The target is a C6 domain-containing protein from Caenorhabditis.

Target sequence: MRILILLFPFLARFSDTCAPTRSATPIVCACATSEVALLYRIDGSEGGAEAIQPLGAVTQSDANNCPTTYSITCPAPADNPTAPVSYIFQDQLSGPIVGVDVINLNCTDGNWLYLDAQNGQSLVVSVSCQWAPP

Starting minibinder sequence: QYTFPRYESPDPRKTALVMKIHLGVAKRILRRRGLSPADRALLARIEQAVDDQDPDAFYALVARVQ

This is the structural model for those sequences.
């Protein structure tokens, strides 16, 4: 009695499933969340502030599933949930942003922009978060 | 060019947070330009204003960092 076992139907699987769909047109989104670096930076550590890891989420998209709003949170430390936190953009001349629970970046003409009531729209390419322990 | 924008809040924790962030930037700027004896004296006064929680003194001093 002799048994042959031929058993690899799954191996050719994914070289073929990538066959071009011909008419597929790739969607190129105007903005990508990867264009905003979420940085664990200690820029203020010499002054006594401490870093927080920023968290990002797409909170609005268009009909093509392209992101239109990218929301960034500086979560307060778990042992100090009411501590004020600061959002810091790449060397933003307007200084740190405090007193907000979330930063909303809007996709405008291929750029992630923050609307500042005093300074208008600001290009954002990085965000970091800081707080000051008591 | 970092301008140390003035920030004050009725919540002194927010005011202190912003001053501490500015202090870190001020230290970086002064070290980059060589941290002369005058720069060390200026920095000591800036640090004291942070410890005193005195925004008026702080913002007057950091204006001299540039």
């Amino acid at each position: 009695m002799r048994i042959l076992i031929l058993l690899f139907p799954f191996l050719a699987r994914f070289s073929d499933t990538c066959a071009p769909t011909r008419s597929a047109t790739p969607i190129v989104c105007a903005c990508a969340t990867s264009e905003v670096a979420l940085l664990y930076r200690i820029d203020g550590s010499e002054g006594g502030a401490e870093a927080i890891q920023p968290l990002g989420a797409v909170t609005q998209s268009d009909a093509n599933n392209c992101p239109t709003t990218y929301s960034i949170t500086c979560p307060a430390p778990a042992d100090n949930p009411t501590a004020p936190v600061s959002y810091i953009f790449q060397d933003q001349l307007s200084g740190p942003i405090v007193g907000v629970d979330v930063i909303n970046l809007n996709c405008t003409d291929g750029n992630w922009l923050y609307l500042d009531a005093q300074n208008g729209q600001s290009l954002v390419v990085s965000v970091s978060c800081q707080w000051a322990p008591p | 060019q970092y301008t140390f924008p003035r920030y004050e809040s009725p919540d002194p924790r927010k005011t202190a947070l912003v001053m501490k962030i500015h202090l870190g930037v001020a230290k970086r700027i002064l070290r980059r330009r060589g941290l002369s004896p005058a720069d060390r004296a200026l920095l000591a006064r800036i640090e004291q204003a942070v410890d005193d929680q005195d925004p008026d003194a702080f913002y007057a001093l950091v204006a001299r960092v540039q």

All structures here are computed, and every effect on binding is a prediction from how a model scores the interface, not a measurement.

Trial 1 puts asparagine in place of the binder's Leu17, and the result is far inferior by the score. In the starting design, this leucine on the first helix rests against the target's Pro84, Val85, Ser86, Trp131 and Ala132. With asparagine, the model cannot place the binder reliably. A small polar amide is probably a poor substitute for a hydrocarbon side chain on such a largely nonpolar patch.

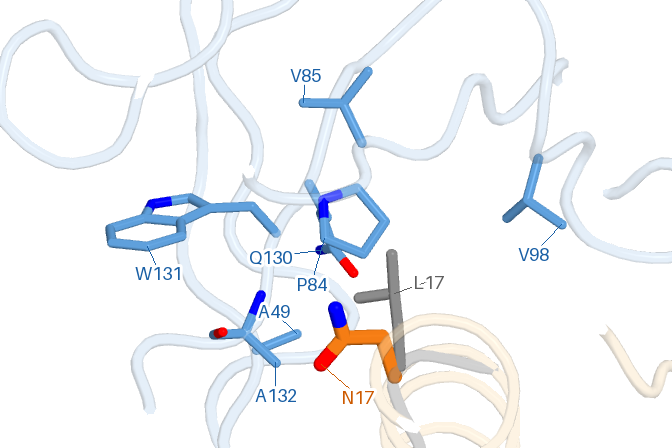
Asparagine (new, orange) in place of Leu17 (old, gray), laid onto the earlier design's pose, with target residues including Pro84, Val85, Trp131 and Ala132 in blue. The close-ups each come from a single predicted structure, whose polar contacts are dashed; a bond that most other predictions lack is treated as absent in the text.

In trial 2, phenylalanine in place of Pro5 is predicted to impair binding. The proline belongs to the binder's N-terminal loop and lies against the target's Ser94 and Gly95, while the variant has no dependable pose. A bulky, stiff aromatic side chain may fit badly so close to the target's backbone.

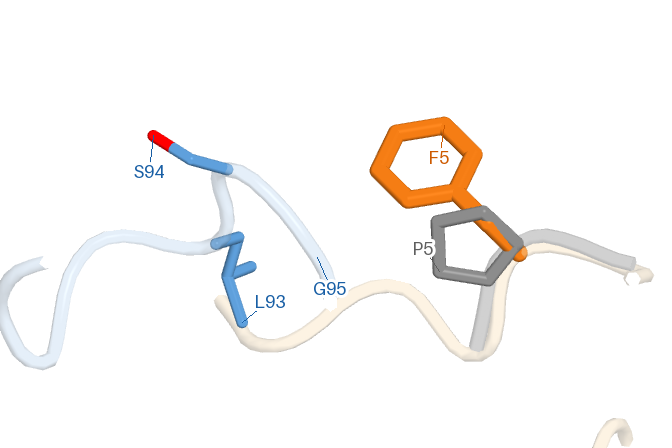
Phenylalanine in place of Pro5, with the target's Leu93, Ser94 and Gly95.

Trial 3 tries tyrosine in place of Lys20, which is predicted to impair binding severely. From the first helix, the lysine lies along the target's Gly47 and Gly48, and after the swap the binder's position becomes uncertain. Glycines offer little besides backbone, and a slender, flexible lysine can plausibly follow that surface in a way a broad ring cannot.

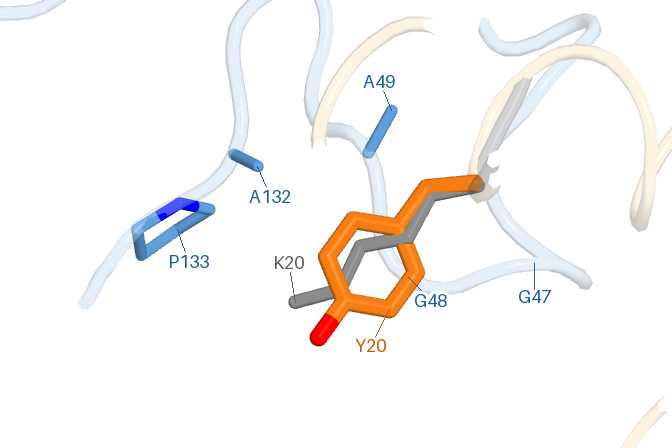
Tyrosine in place of Lys20, laid onto the earlier design's pose, with the target's Gly47, Gly48, Ala49 and Ala132.

With valine in place of Leu23, trial 4 is inferior by the score. The leucine, also on the first helix, touches the target's Gly47, and the valine variant yields no trustworthy placement. Valine is shorter and branches right beside the backbone, so it may fall short of the target loop, suit the helix less well, or both.

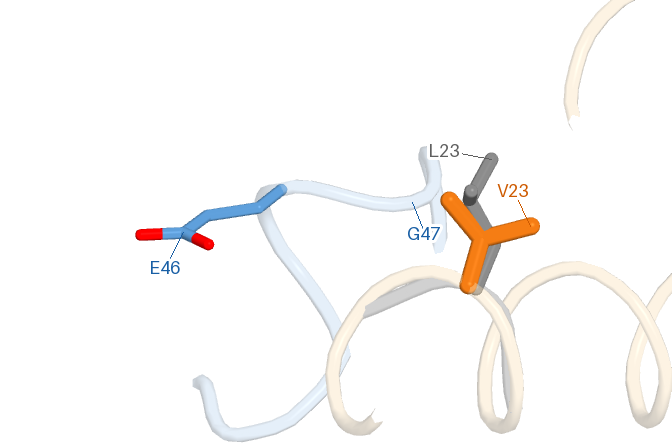
Valine in place of Leu23, with the target's Glu46 and Gly47.

Trial 5 brings valine in place of Ile21 and leaves predicted binding about the same. Both side chains reach from the first helix to the target's Ile88, Pro96 and Gln130, and the variant adds a contact between the binder's Tyr2 and the target's Leu93. Valine keeps isoleucine's branched, nonpolar character, and the missing carbon appears to matter little. The starting design remains the best design so far.

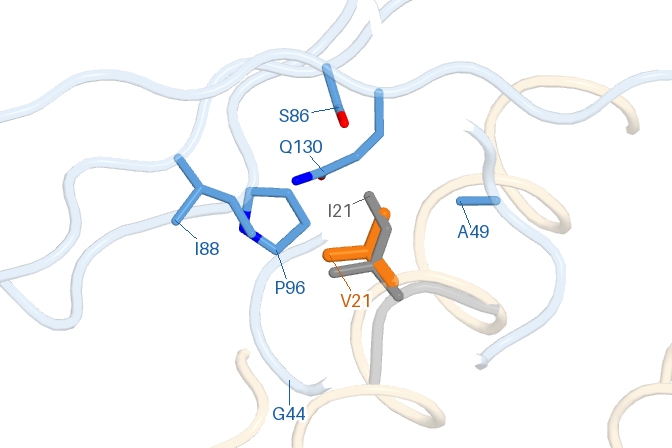
Valine in place of Ile21, with target residues including Ile88, Pro96 and Gln130.

In trial 6, arginine in place of Ala16 is predicted to improve binding. The alanine, on the first helix, has no consistent contact with the target, whereas arginine forms a hydrogen bond to the backbone of Pro133, near the end of the target chain. A long side chain tipped with hydrogen bond donors is well suited to finding an exposed carbonyl. That gain seems to outweigh two losses elsewhere: the binder's Lys20 no longer rests on the target's Gly47, and its Arg28 drops a hydrogen bond to the backbone of the target's Asp43. Arg16 is carried forward.

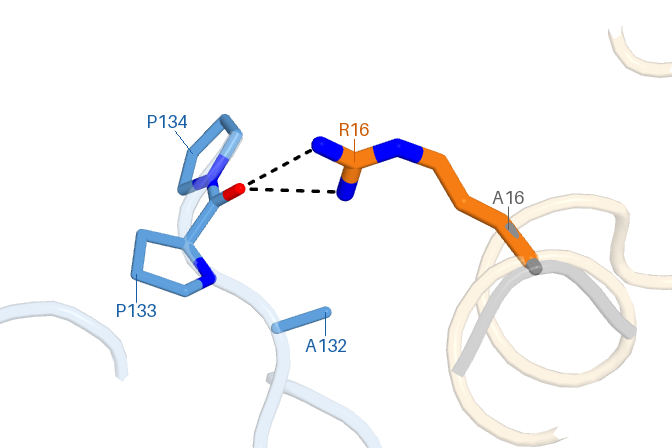
Arginine in place of Ala16, with the target's Ala132, Pro133 and Pro134.

Trial 7 puts arginine in place of Pro5 and is level by the score with the best design so far. In this design the proline sits against the target's Gly95, while arginine only grazes the target's Ser94 and Asn119. Proline's ring is therefore not essential to the prediction. Arginine may be able to bend out of the way where phenylalanine could not, but it brings no advantage and Pro5 stays.

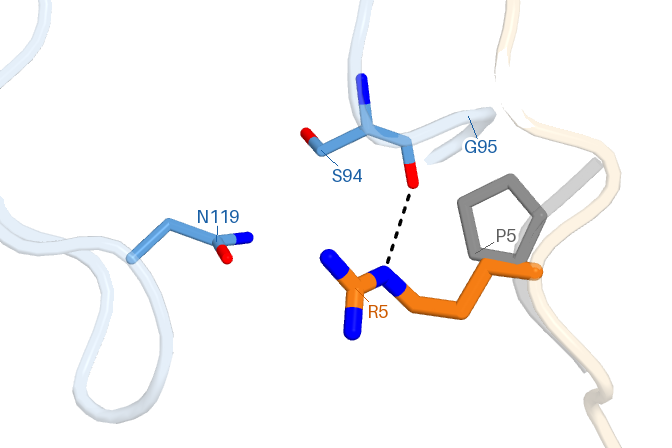
Arginine in place of Pro5, with the target's Ser94, Gly95 and Asn119.

Arginine in place of the binder's Gln48, in trial 8, makes no real difference to predicted binding. This position is on the second helix, and neither side chain keeps up any contact with the target. An exchange of polar residues away from the interface would be expected to do little, and the swap is not adopted.

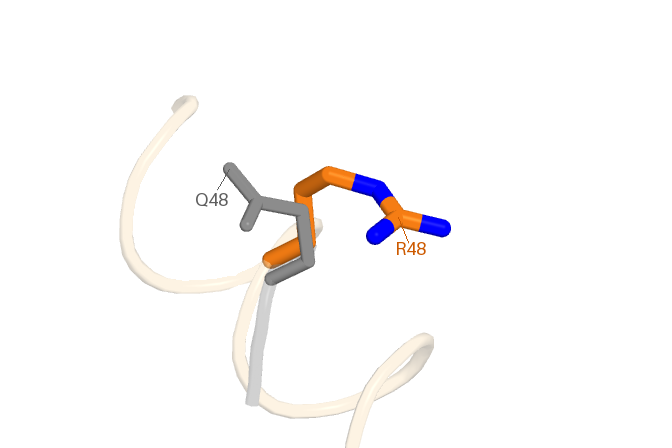
Arginine in place of the binder's Gln48, with no target residue close enough to draw.

Trial 9 places glutamate in place of Lys14, and the variant is far superior by the score. Both residues lie against the target's Pro84 from the start of the first helix, so the contacts do not explain the gain. One possibility lies within the binder: a negative charge is generally favorable near a helix's N-terminus, and it could ease the crowding of positive charge around Arg13 and Arg16. Glu14 joins Arg16 in the best design so far.

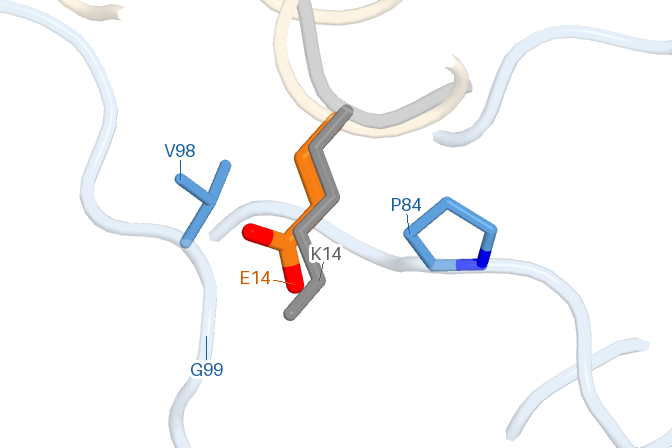
Glutamate in place of Lys14, with the target's Pro84, Val98 and Gly99.

In trial 10, tryptophan in place of Glu14 is predicted to impair binding. The large ring keeps the contact with the target's Pro84 and extends to its Val98 and Gly99, but the binder's Leu17 loses touch with the target's Ser86. Covering more surface does not pay here. The lost negative charge may be responsible, or the extra bulk may disturb the seating of the helix.

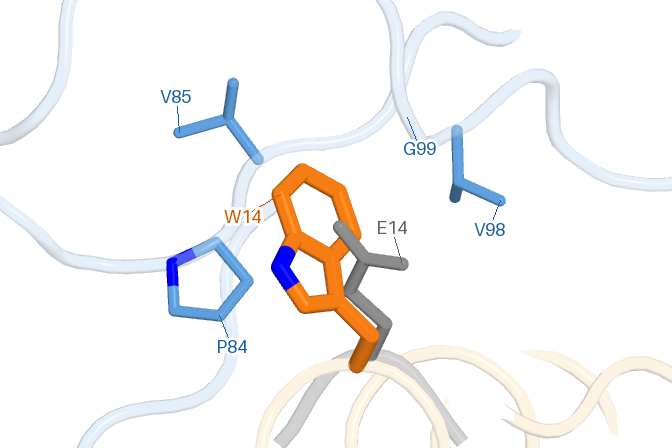
Tryptophan in place of Glu14, with the target's Pro84, Val85, Val98 and Gly99.

Trial 11, with asparagine in place of Lys20, comes out inferior by the score. By now the lysine only brushes the target's Gly47, Gly48, Ala49 and Ala132. Asparagine settles against Gly47 and hydrogen bonds to its backbone, so the contacts alone would suggest a gain. Since tyrosine also fares poorly here, lysine's positive charge or its long, flexible chain may be what counts. Asparagine is also a weaker helix former.

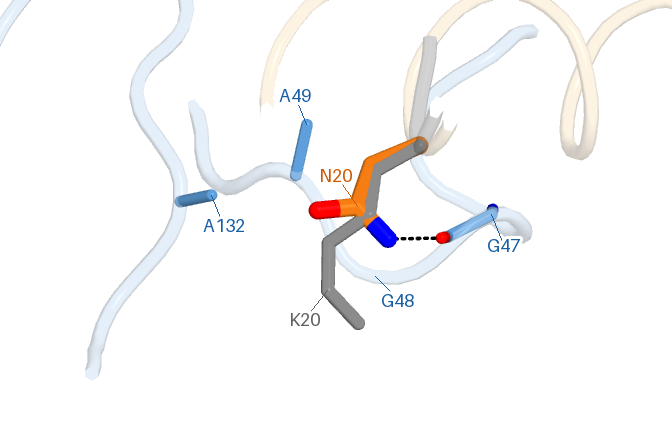
Asparagine in place of Lys20, with the target's Gly47, Gly48, Ala49 and Ala132.

For trial 12, the swap is alanine in place of Arg31, and predicted binding is essentially unchanged. The arginine, far along the first helix, forms a salt bridge with the target's Glu46. Alanine gives that up and makes no lasting contact, while the binder's Tyr2 picks up the target's Leu93. Salt bridges at the rim of an interface compete with water and often add little, which may be the case here. Arg31 is retained.

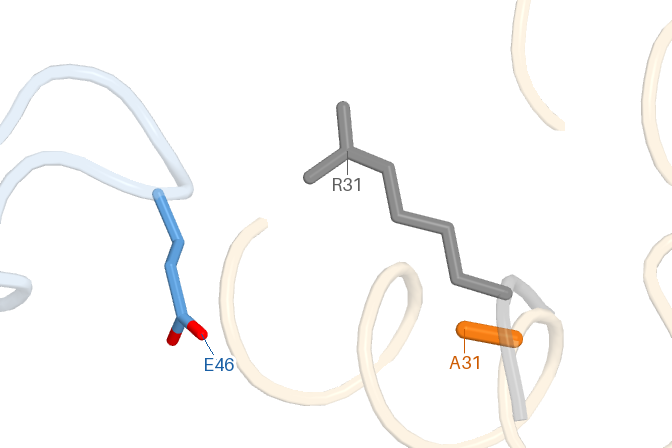
Alanine in place of Arg31, with the target's Glu46.

Trial 13 introduces proline in place of Arg13 and is far inferior by the score. At the start of the first helix, the arginine lies against the target's Pro84 and hydrogen bonds to the backbone of its Thr82. Proline keeps the Pro84 contact but has no donor for the hydrogen bond, and it restricts the binder's backbone, either of which could account for the drop. New contacts elsewhere do not make up for it: the binder's Glu14 gains the target's Val98 and a hydrogen bond to the Gly99 backbone, and the binder's His22 meets the target's Pro96.

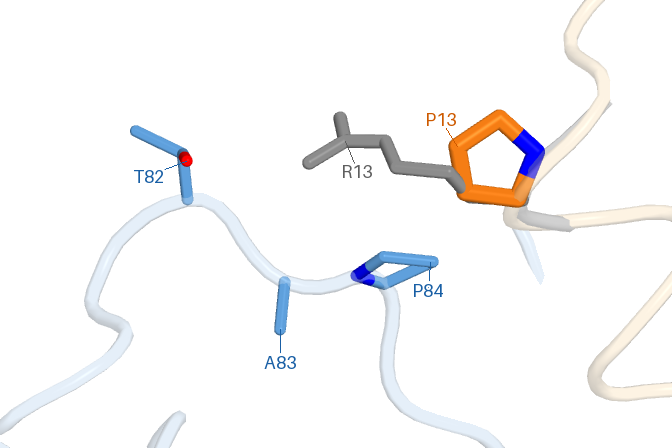
Proline in place of Arg13, with the target's Thr82, Ala83 and Pro84.

Lysine in place of Tyr7, in trial 14, is superior by the score. The tyrosine, in the N-terminal loop, leans on the target's Val98. Lysine instead runs along the target's Gly95 and hydrogen bonds to the backbone of Ser94. Meanwhile the binder's Glu14 gains a contact with Val98 and a hydrogen bond to the backbone of the target's Gly99, and Leu17 loses its contact with the target's Pro84. The benefit may come from lysine's own hydrogen bond, from the room the departing ring leaves for Glu14, or from both. The best design so far now carries Lys7, Glu14 and Arg16.

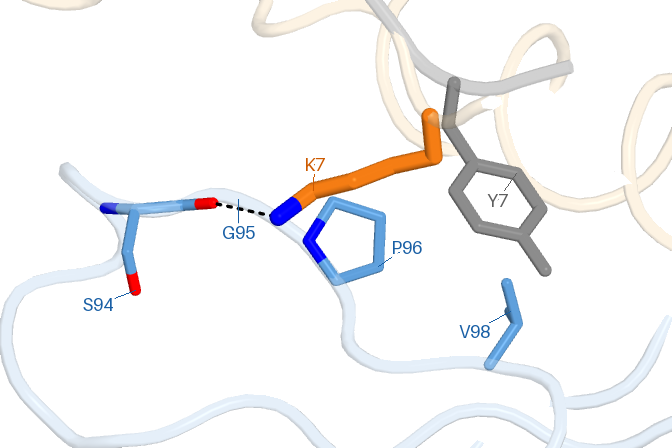
Lysine in place of Tyr7, with the target's Ser94, Gly95, Pro96 and Val98.

Trial 15 tests glutamate in place of Leu17, a swap predicted to impair binding greatly. Here the leucine is nestled against the target's Val85, Ser86, Trp131 and Ala132, and with glutamate the model finds no convincing arrangement of the two proteins. Burying a charge without a partner is costly. Together with the asparagine result, this suggests that the position needs a nonpolar side chain.

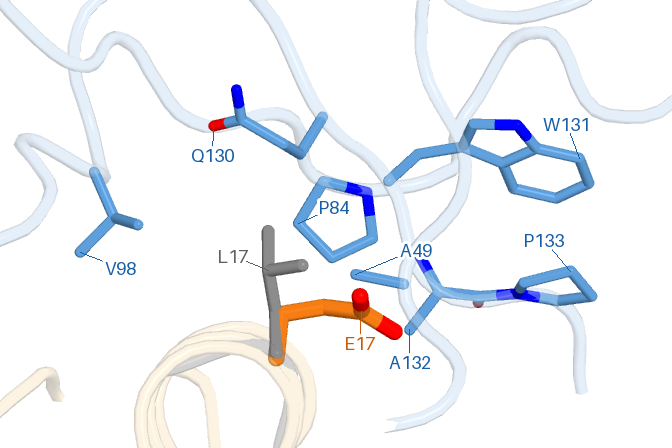
Glutamate in place of Leu17, laid onto the earlier design's pose, with target residues including Pro84, Trp131 and Ala132.

In trial 16, tyrosine in place of Gly24 gives a design far inferior by the score. The glycine, partway along the first helix, makes only glancing contact with the target's Glu46 and Gly47, whereas tyrosine presses against the target's Asp43 and Glu46. What looks like a gap to fill may be clearance that the helix needs to lie close to this loop.

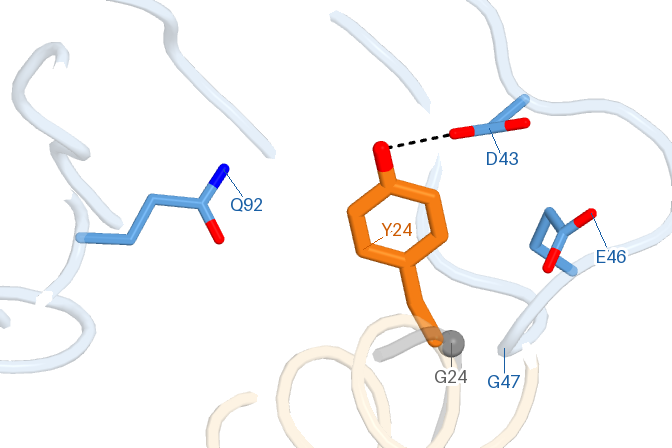
Tyrosine in place of Gly24, with the target's Asp43, Glu46, Gly47 and Gln92.

Trial 17 puts lysine back in place of Glu14, and a large loss of binding is predicted. The glutamate touches the target's Pro84 and Val98 and hydrogen bonds to the backbone of Gly99. Lysine touches Pro84 and Gly99 but lacks the Val98 contact and the hydrogen bond. Contacts gained by the binder's Leu17 with the target's Pro84, and by its Ile21 with the target's Gln130, do not compensate. A carboxylate can accept a hydrogen bond from a backbone NH, which lysine's ammonium group cannot. Yet glutamate was already favored in trial 9 without that bond, so its charge probably helps in other ways too.

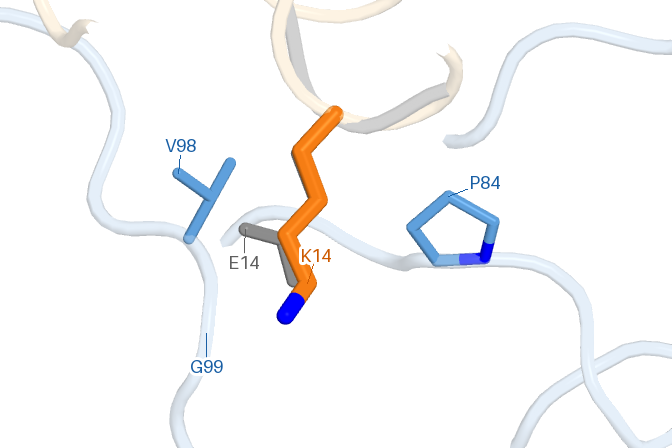
Lysine in place of Glu14, with the target's Pro84, Val98 and Gly99.

With lysine in place of Gly24, trial 18 is predicted to impair binding sharply. Where glycine only skims the target's Glu46 and Gly47, lysine forms a salt bridge with the target's Asp43. The binder's Leu17 and Ile21 also gain contacts with the target's Pro84 and Gln130, respectively. These additions look favorable and do not explain the result. Because two chemically different large residues both do so poorly at position 24, size is the likeliest problem.

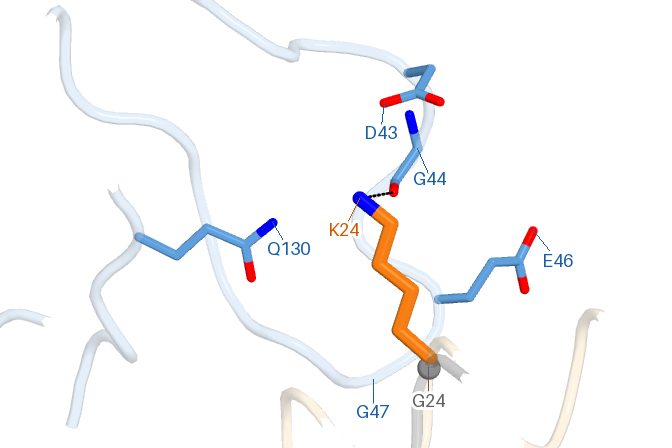
Lysine in place of Gly24, with target residues including Asp43, Glu46 and Gly47.

Trial 19 uses tyrosine in place of Arg16 and is inferior by the score. Arginine's hydrogen bond to the backbone of the target's Pro133 gives way to a ring resting on the target's Ala132. Elsewhere, the binder's Lys20 gains a hydrogen bond to the backbone of the target's Gly47, and its Ile21 touches the target's Gln130. Neither alanine nor tyrosine makes the Pro133 bond, and arginine outranks both, which suggests that its reach and polar tip are what matter.

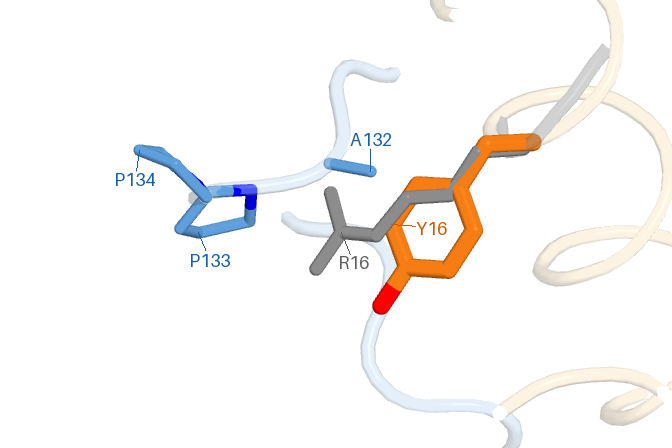
Tyrosine in place of Arg16, with the target's Ala132, Pro133 and Pro134.

The best design overall is the one from trial 14, with lysine in place of Tyr7, glutamate in place of Lys14 and arginine in place of Ala16. It is far superior to the starting design by the score, and its interface is modelled with confidence.

Final sequence: QYTFPRKESPDPRETRLVMKIHLGVAKRILRRRGLSPADRALLARIEQAVDDQDPDAFYALVARVQ

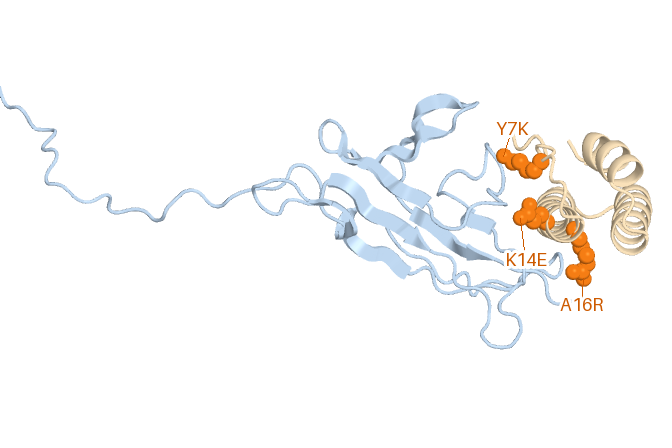
The whole final complex, with the target in pale blue, the binder in pale orange and the side chains that differ from the start, Lys7, Glu14 and Arg16, as orange spheres.

For this target, the predictions favor a helix with a nonpolar center, helped by a neighboring loop. The binder's Leu17 covers the target's Val85, Ser86, Trp131 and Ala132, and neither polar replacement is tolerated. The binder's Val18 and Ile21 extend that center over the target's Pro96, Val98 and Ile88. Valine serves about as well at position 21, while position 18 is untested.

Around the center, the predictions favor polar residues that can hydrogen bond to the exposed backbone of the target's loops. The binder's Lys7 reaches the target's Ser94, Arg13 reaches Thr82, Glu14 reaches Gly99 and Arg16 reaches Pro133, with the preference for glutamate over lysine at position 14 especially strong. Facing the target's loop from Glu46 to Gly48, the favored binder residues are a flexible lysine at 20, leucine rather than valine at 23, and glycine at 24. The binder's Lys27 also hydrogen bonds to that loop's backbone but is untested, and the salt bridge from Arg31 appears dispensable.

The predictions argue against polar or charged side chains at binder position 17, proline at 13, lysine at 14 and large side chains at 24. Aromatic rings are also disfavored at 5, 7, 14, 16 and 20. Extra contacts alone are a poor guide on this surface, since several swaps add a hydrogen bond, a salt bridge or more packing and are still predicted to impair binding.